Student: A histidine sits among greasy side chains on the helices of this target, a bacterial transcriptional activator domain-containing protein. What reaches it?

The target sequence is MAMQFLCSAHRQQLKRSKVVAENRWDEWMEAGREAFAQRDWQSALKYLGCSFELSEMLLSNEDLPSLSNIDRYMVSGHFLAECFARCHENCLQRHCLLAVHHHLLKLLRSPQGLGLSLQRNVEISLQMLARHYEAAGEEETLHACYQETTRLLKHRCH

The starting minibinder is MEERKEDRKIRKEIRKEVKKIFSSSDDEDVKFEKLAELFKKNKEKIKKILKHIFGDGTSSLLKKLLKFVDSDTDSYTREVRREFIYFLRLFFV

In silico complex, binder last:
């Protein structure tokens, strides 16, 4: 299930300039953080959802992914997941956590990932998944995810 | 009501200091030490802020953050320090 926060026109506008997109990410993240602090979950979901989708676009448009845009992707995705948790949307929370983790694993498997030190990022995304799976009682699923992640890390990291 | 305004002002001031540390050119070990000192100086204020944002004791992340505020963190490995800085960036700021 793909979550859509940006309309087609917004996506095209933001693809034109990396600097404009990065500035827009900063603005939406600040608005999202403030809405979260005020317990305005609906506004927080809107801003953080836009930030998460924008960060995915930034990563997808790069020939060589940058650590800064990987960080934007993780931060907005994990914050969005926490907002879904506050709204008792456990399936959407899981979706965000898995999307982030699987994207990082995809980078680990790719030639482009060899030039990046991704171990810490992958471990963080796994920790966020672990919190969710433990709360949901999904210990077998967590174990399988841990084994796959550990195998990939050993293969790609020395 | 006046207490709520004061609490918001305190939260914003501490958030400014945290943002300064995150945006600096310092390496991660230096950033961690500065955050640790800031948290020690403002222990009760930071506990109040974290409880306001997340509520009391319902999240394992909140428990980790409160443990950081309450404990001597000199023994944290570099990996644990990075993880903790990441969690602070997500939610405290």
């Amino acid at each position: 299930m793909a979550m859509q926060f940006l309309c087609s026109a917004h996506r095209q506008q933001l693809k034109r300039s990396k600097v404009v997109a990065e500035n827009r990410w900063d603005e939406w993240m600040e608005a999202g953080r403030e809405a979260f602090a005020q317990r305005d979950w609906q506004s927080a979901l809107k801003y953080l959802g836009c930030s998460f989708e924008l960060s995915e676009m930034l990563l997808s448009n790069e020939d060589l992914p940058s650590l800064s845009n990987i960080d934007r992707y993780m931060v907005s995705g994990h914050f969005l997941a926490e907002c879904f948790a506050r709204c008792h949307e456990n399936c959407l929370q899981r979706h965000c956590l898995l999307a982030v983790h699987h994207h990082l694993l995809k980078l680990l498997r790719s030639p482009q990932g060899l030039g990046l030190s991704l171990q810490r990022n992958v471990e963080i995304s796994l920790q966020m998944l672990a919190r969710h799976y433990e709360a949901a009682g999904e210990e077998e699923t967590l174990h399988a995810c841990y084994q796959e992640t550990t195998r990939l890390l050993k293969h790609r990291c020395h | 009501m006046e207490e709520r305004k004061e609490d918001r002002k305190i939260r914003k001031e501490i958030r400014k200091e945290v943002k300064k540390i995150f945006s600096s050119s310092d390496d991660e070990d230096v950033k961690f030490e500065k955050l640790a000192e800031l948290f020690k100086k403002n222990k009760e204020k930071i506990k109040k802020i974290l409880k306001h944002i997340f509520g009391d004791g319902t999240s394992s992340l909140l428990k980790k953050l409160l443990k950081f505020v309450d404990s001597d963190t000199d023994s944290y490995t570099r990996e644990v320090r990075r993880e903790f800085i990441y969690f602070l960036r997500l939610f405290f700021v």

Tutor: The binder's Tyr86, on its fourth helix, hydrogen-bonds to that histidine, His78, and rests against the target's Met74, Val75 and Ile124. Every structure and every gain, loss or tie here is a computational estimate, not a measurement.

Student: The first round combines Phe54Glu, Leu61Phe and Leu90Glu. Phe54 contacts the target's Phe36 and Arg86, Leu61 grazes its Arg131, and Leu90 lies on its Val75. Does the binder attach better?

Tutor: No, it is predicted to attach far less well, and no reliable pose emerges. Putting charges into two greasy contacts is probably costly, though no single change can be blamed. The starting design remains the parent sequence, the best so far.

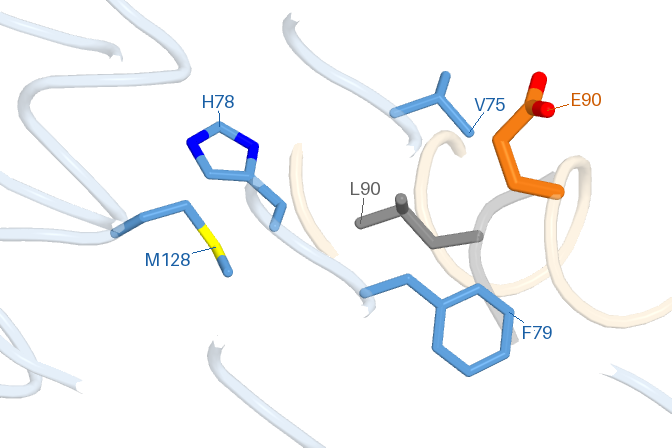
Leu90Glu near the target's Val75, His78, Phe79 and Met128, with the old side chain gray, the new one orange and target residues blue. Only one of the repeated predictions is pictured each time, with dashes for its possible hydrogen bonds; the discussion ignores those that don't recur across predictions.

Student: Glu33, on the binder's second helix, has no lasting target contact. Does Glu33Lys bind more tightly or more loosely?

Tutor: Neither; predicted binding is about the same. Lysine finds no partner either, which likely explains the indifference. Glu33 stays.

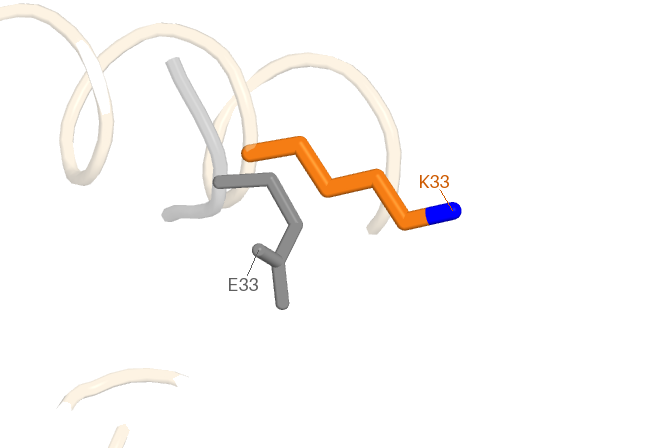
Glu33Lys, with the old binder overlaid on the new pose and no target residue close enough to draw.

Student: Leu61, on the third helix, only brushes the target's Arg131. Is Leu61Asp bad news?

Tutor: No, it is good news for predicted binding. Aspartate forms a salt bridge with Arg131, apparently a better use of a charged neighbour than a glancing greasy contact. It joins the parent sequence.

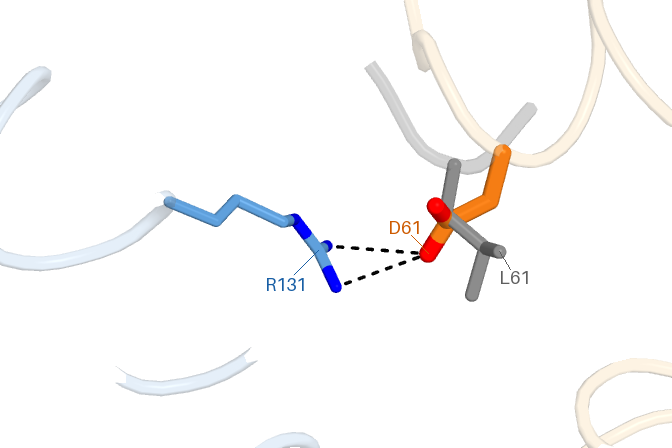
Leu61Asp beside the target's Arg131.

Student: The binder's Arg82, on the fourth helix, leans on the target's Arg120 despite their like charges. Should Arg82Lys bind worse?

Tutor: Yes, worse than the parent sequence in the prediction. Lysine still lies against Arg120 and is still positive; the contacts don't explain the loss. Arg82 stays.

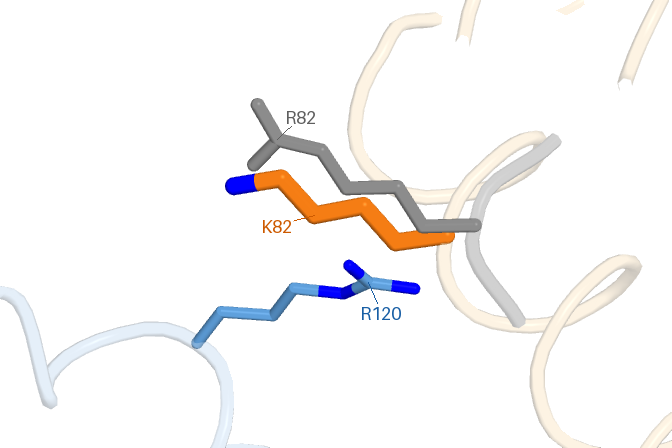
Arg82Lys beside the target's Arg120.

Student: The binder's Leu90 now nestles against the target's Val75, His78 and Phe79. Is Leu90Met positive, negative or null for affinity?

Tutor: Positive, by the prediction, and it is kept. Methionine holds on to His78 and Phe79, while its backbone hydrogen-bonds to the target's Arg33. A flexible, unbranched greasy chain may let this helix settle better.

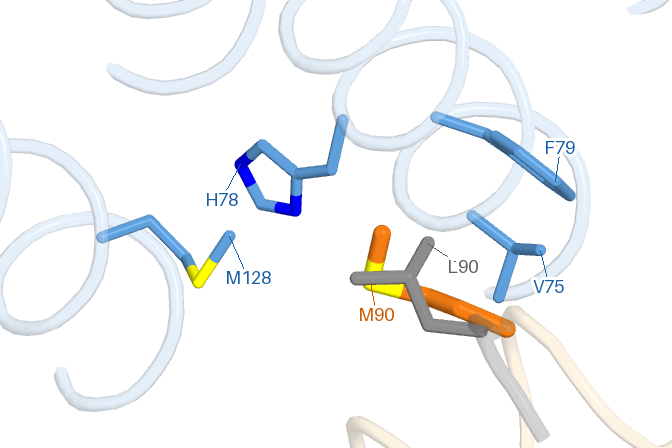
Leu90Met with the target's Val75, His78, Phe79 and Met128.

Student: Take Arg15Phe, Phe54Trp and Arg89Lys together. Arg15 pairs with the target's Glu30, Phe54 skims its Phe36, Arg39 and Arg86, and Arg89 pairs with its Asp71 and touches Val75. Does this raise binding?

Tutor: It doesn't; predicted binding drops sharply, so none is kept. Lys89 preserves the Asp71 and Val75 contacts, and Trp54's backbone bonds to Arg86, but Phe15 has no steady partner. The lost salt bridge is one suspect among three simultaneous changes.

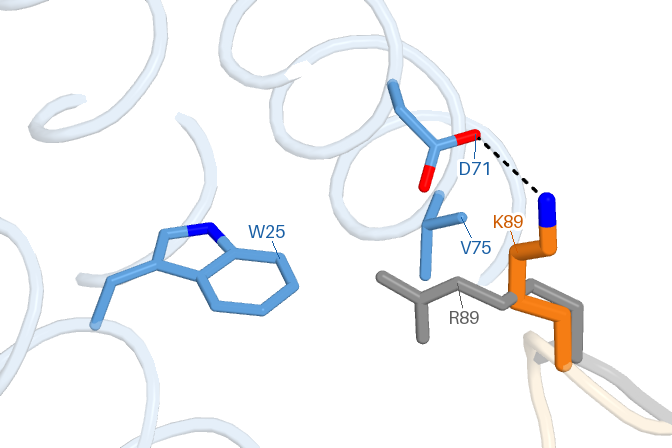
Arg89Lys near the target's Trp25, Asp71 and Val75.

Student: The binder's Glu83, on the fourth helix, makes a salt bridge with the target's Arg131. After Glu83Phe, does it attach better?

Tutor: Yes, it is predicted to attach better, and the parent sequence takes it. The ring settles on the target's Gln127 and Met128. Covering that surface seems worth more than the bridge, perhaps because Asp61 can already pair with Arg131.

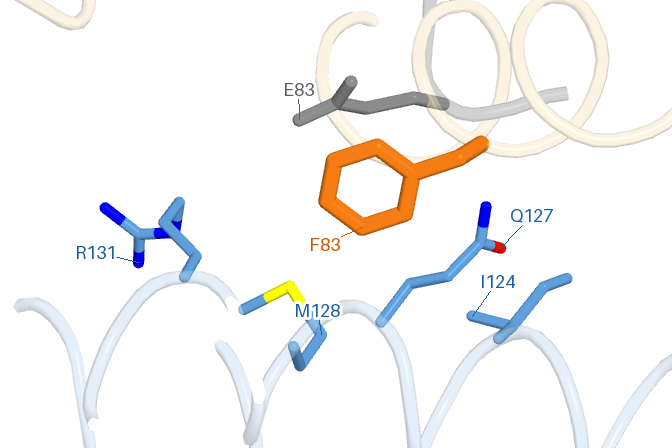
Glu83Phe among the target's Ile124, Gln127, Met128 and Arg131.

Student: Glu3, in the binder's opening loop, hydrogen-bonds to the target's Gln38. Is Glu3Asn tighter or looser?

Tutor: Neither, in the model. Asparagine makes no lasting contact, so that bond probably contributes little, as is common for exposed chain ends. Glu3 stays.

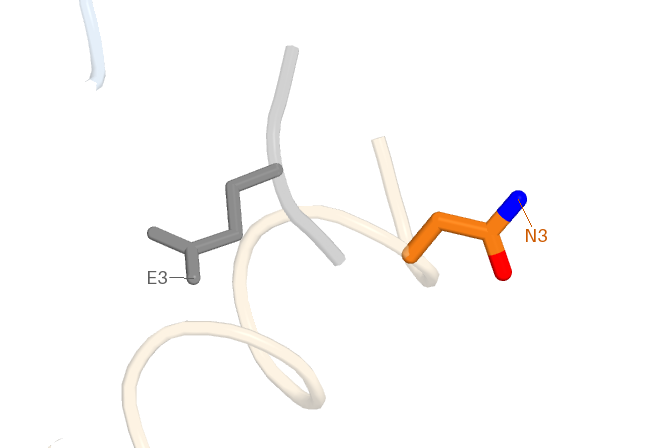
Glu3Asn, with the old binder superimposed on the new pose and no target residue within drawing range.

Student: The binder's Phe83 covers the target's Gln127 and Met128. Is Phe83Ile bad news?

Tutor: Yes, for predicted binding. Isoleucine hardly reaches either residue, suggesting that the position needs a ring's reach as well as greasiness. Phe83 stays.

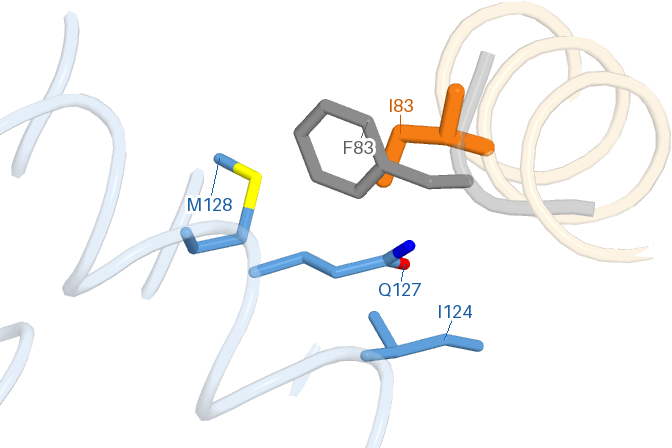
Phe83Ile near the target's Ile124, Gln127 and Met128.

Student: One helical turn along, the binder's Phe87 presses on the target's Glu82, Met128 and Arg131. Should Phe87Ile bind worse?

Tutor: Yes, it is expected to, and Phe87 stays. Only a faint contact with Met128 survives. The shorter, branched side chain presumably cannot span what the ring does.

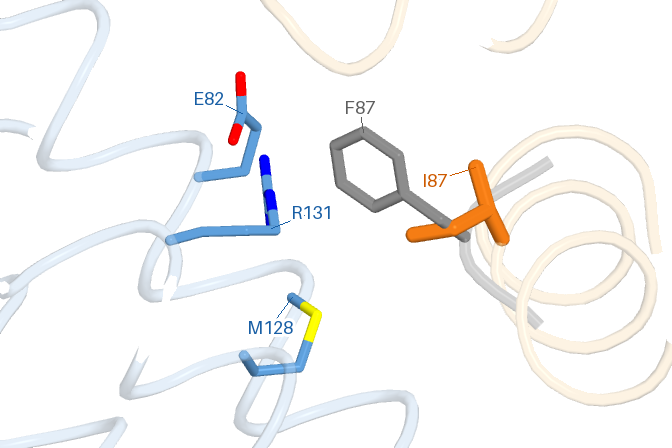
Phe87Ile near the target's Glu82, Met128 and Arg131.

Student: Rate Glu28Ala, Arg82Ser and Val93Ala together. Glu28, on the second helix, touches the target's Arg120. Arg82 crowds that arginine while pairing with the target's Glu123, and the terminal Val93 grazes its Arg33 and Phe79.

Tutor: Positive for predicted affinity, and all three are kept. Ala28 has little contact with Arg120, Ser82 hydrogen-bonds to it, and Ala93's backbone bonds to Arg33. The binder's Arg78 now pairs with Glu123, and its Phe32 reaches the target's Ile124. Easing crowding and repulsion around Arg120 may help, but the credit belongs to the set.

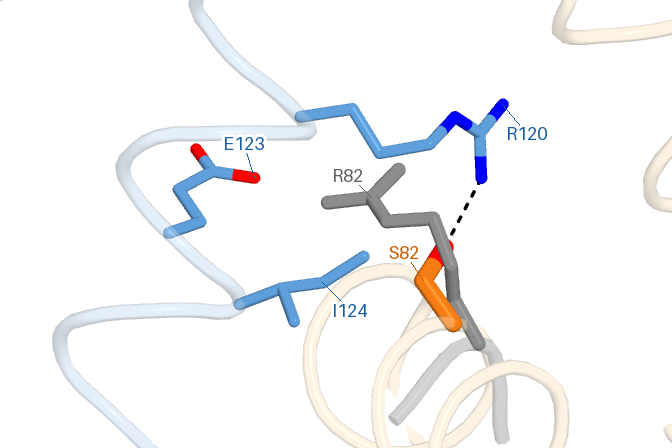
Arg82Ser with the target's Arg120, Glu123 and Ile124.

Student: The binder's Arg89, on the fourth helix, forms a salt bridge with the target's Asp71. Does Arg89Trp raise binding?

Tutor: It doesn't; it lowers predicted binding. Tryptophan lies against Asp71 but cannot balance its charge, the likely cost. Arg89 stays.

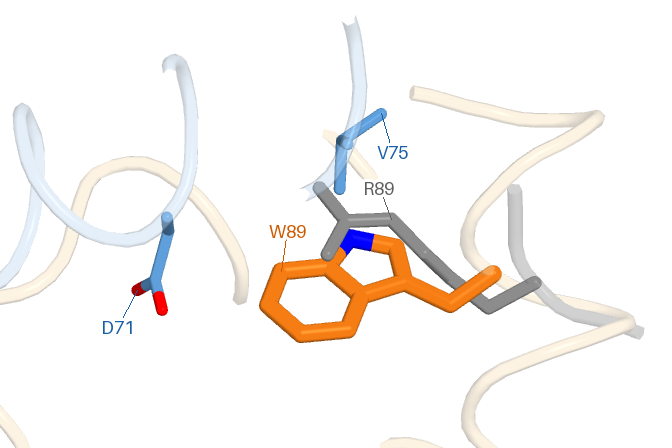
Arg89Trp beside the target's Asp71 and Val75.

Student: Consider Ala28Asp, Thr58Asp and Arg89Lys. Ala28 just grazes the target's Arg120, Thr58 sits in a loop without steady target contact, and Arg89 pairs with Asp71. Does the binder attach better?

Tutor: No, far less well in the prediction, so the parent sequence stands. Asp28 bridges to Arg120, Lys89 still pairs with Asp71, and Asp58 finds no partner. However, the binder's Arg15 and Lys19, on the first helix, lose their bridges to the target's Asp26. This round cannot tell us which change is responsible.

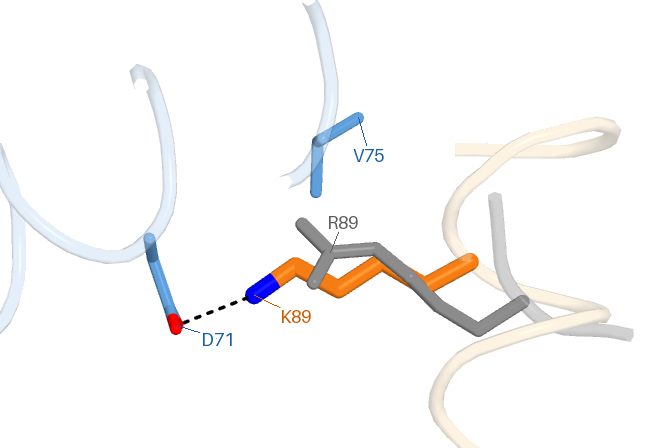
Arg89Lys with the target's Asp71 and Val75.

Student: And Ala28Asp alone, replacing that light touch on Arg120: tighter or looser?

Tutor: Looser, as modelled, so Ala28 stays. The bridge to Arg120 forms, yet both Asp26 bridges vanish again, perhaps because the binder shifts. The drop is smaller than with all three changes, suggesting that Thr58Asp, Arg89Lys or both add to it.

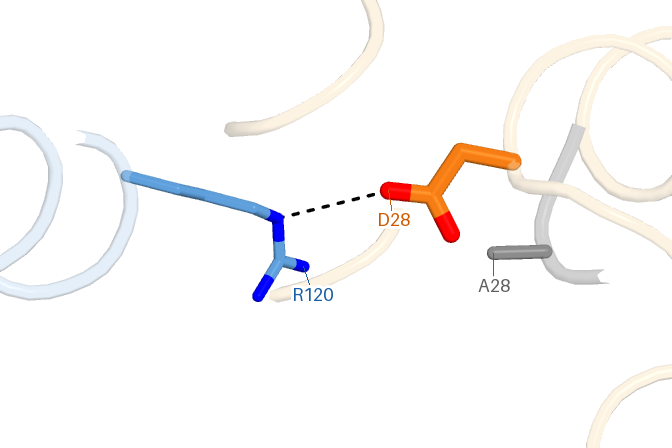
Ala28Asp beside the target's Arg120, with the old binder overlaid on the new pose.

Student: The binder's Arg11, on the first helix, now only skims the target's Glu30, Glu34 and Ala37. Is Arg11Trp bad news?

Tutor: Yes, predicted binding falls steeply, and Arg11 stays. Tryptophan hydrogen-bonds to Glu34 and rests on Ala37, but nearby salt bridges reshuffle: the binder's Arg8 loses Glu34, and its Arg15 loses Asp26 while gaining Glu34. A bulky, neutral ring probably disturbs the fit along this acidic stretch.

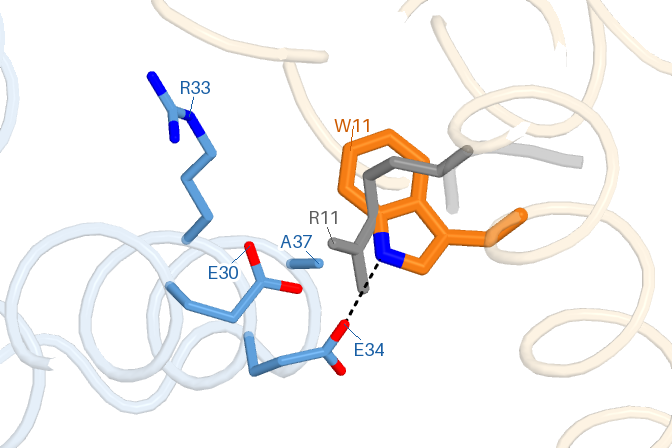
Arg11Trp near the target's Glu30, Arg33, Glu34 and Ala37.

Student: Which design comes out best overall?

Tutor: The one carrying Glu28Ala, Leu61Asp, Arg82Ser, Glu83Phe, Leu90Met and Val93Ala. It is predicted to bind far better than the starting design, with a confidently modelled interface.

Its sequence is MEERKEDRKIRKEIRKEVKKIFSSSDDADVKFEKLAELFKKNKEKIKKILKHIFGDGTSSDLKKLLKFVDSDTDSYTREVRSFFIYFLRMFFA

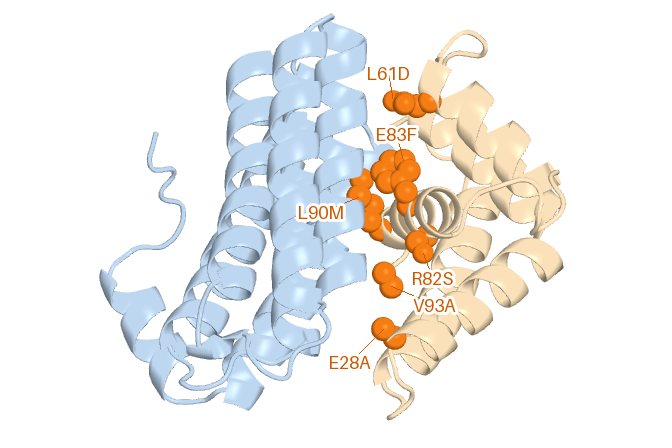
The whole final complex, with the target pale blue, the binder pale orange and side chains that differ from the start as orange spheres.

Student: So what does this target want from a binder?

Tutor: The predictions favor a greasy, aromatic face on the fourth helix. The binder's Tyr86, never varied here, meets the target's His78, and Phe91 covers Phe36 and Phe79. Rings do better than isoleucine at binder positions 83 and 87, over the target's Met128, and methionine does better than leucine at 90.

Around that core, they favor matched charges: the binder's Asp61 for the target's Arg131, Arg89 for Asp71, and a positive first helix, with Arg8, Lys12, Arg15 and Lys19, for Asp26, Glu30 and Glu34. Near the target's Arg120, small residues at binder positions 28 and 82 do well, though they arrive together with Ala93.

They disfavor tryptophan in place of the binder's Arg11 or Arg89, lysine at 82, aspartate at 28 and, less certainly, charges in the greasy contacts. A new salt bridge is best judged alongside what the rest of the interface loses.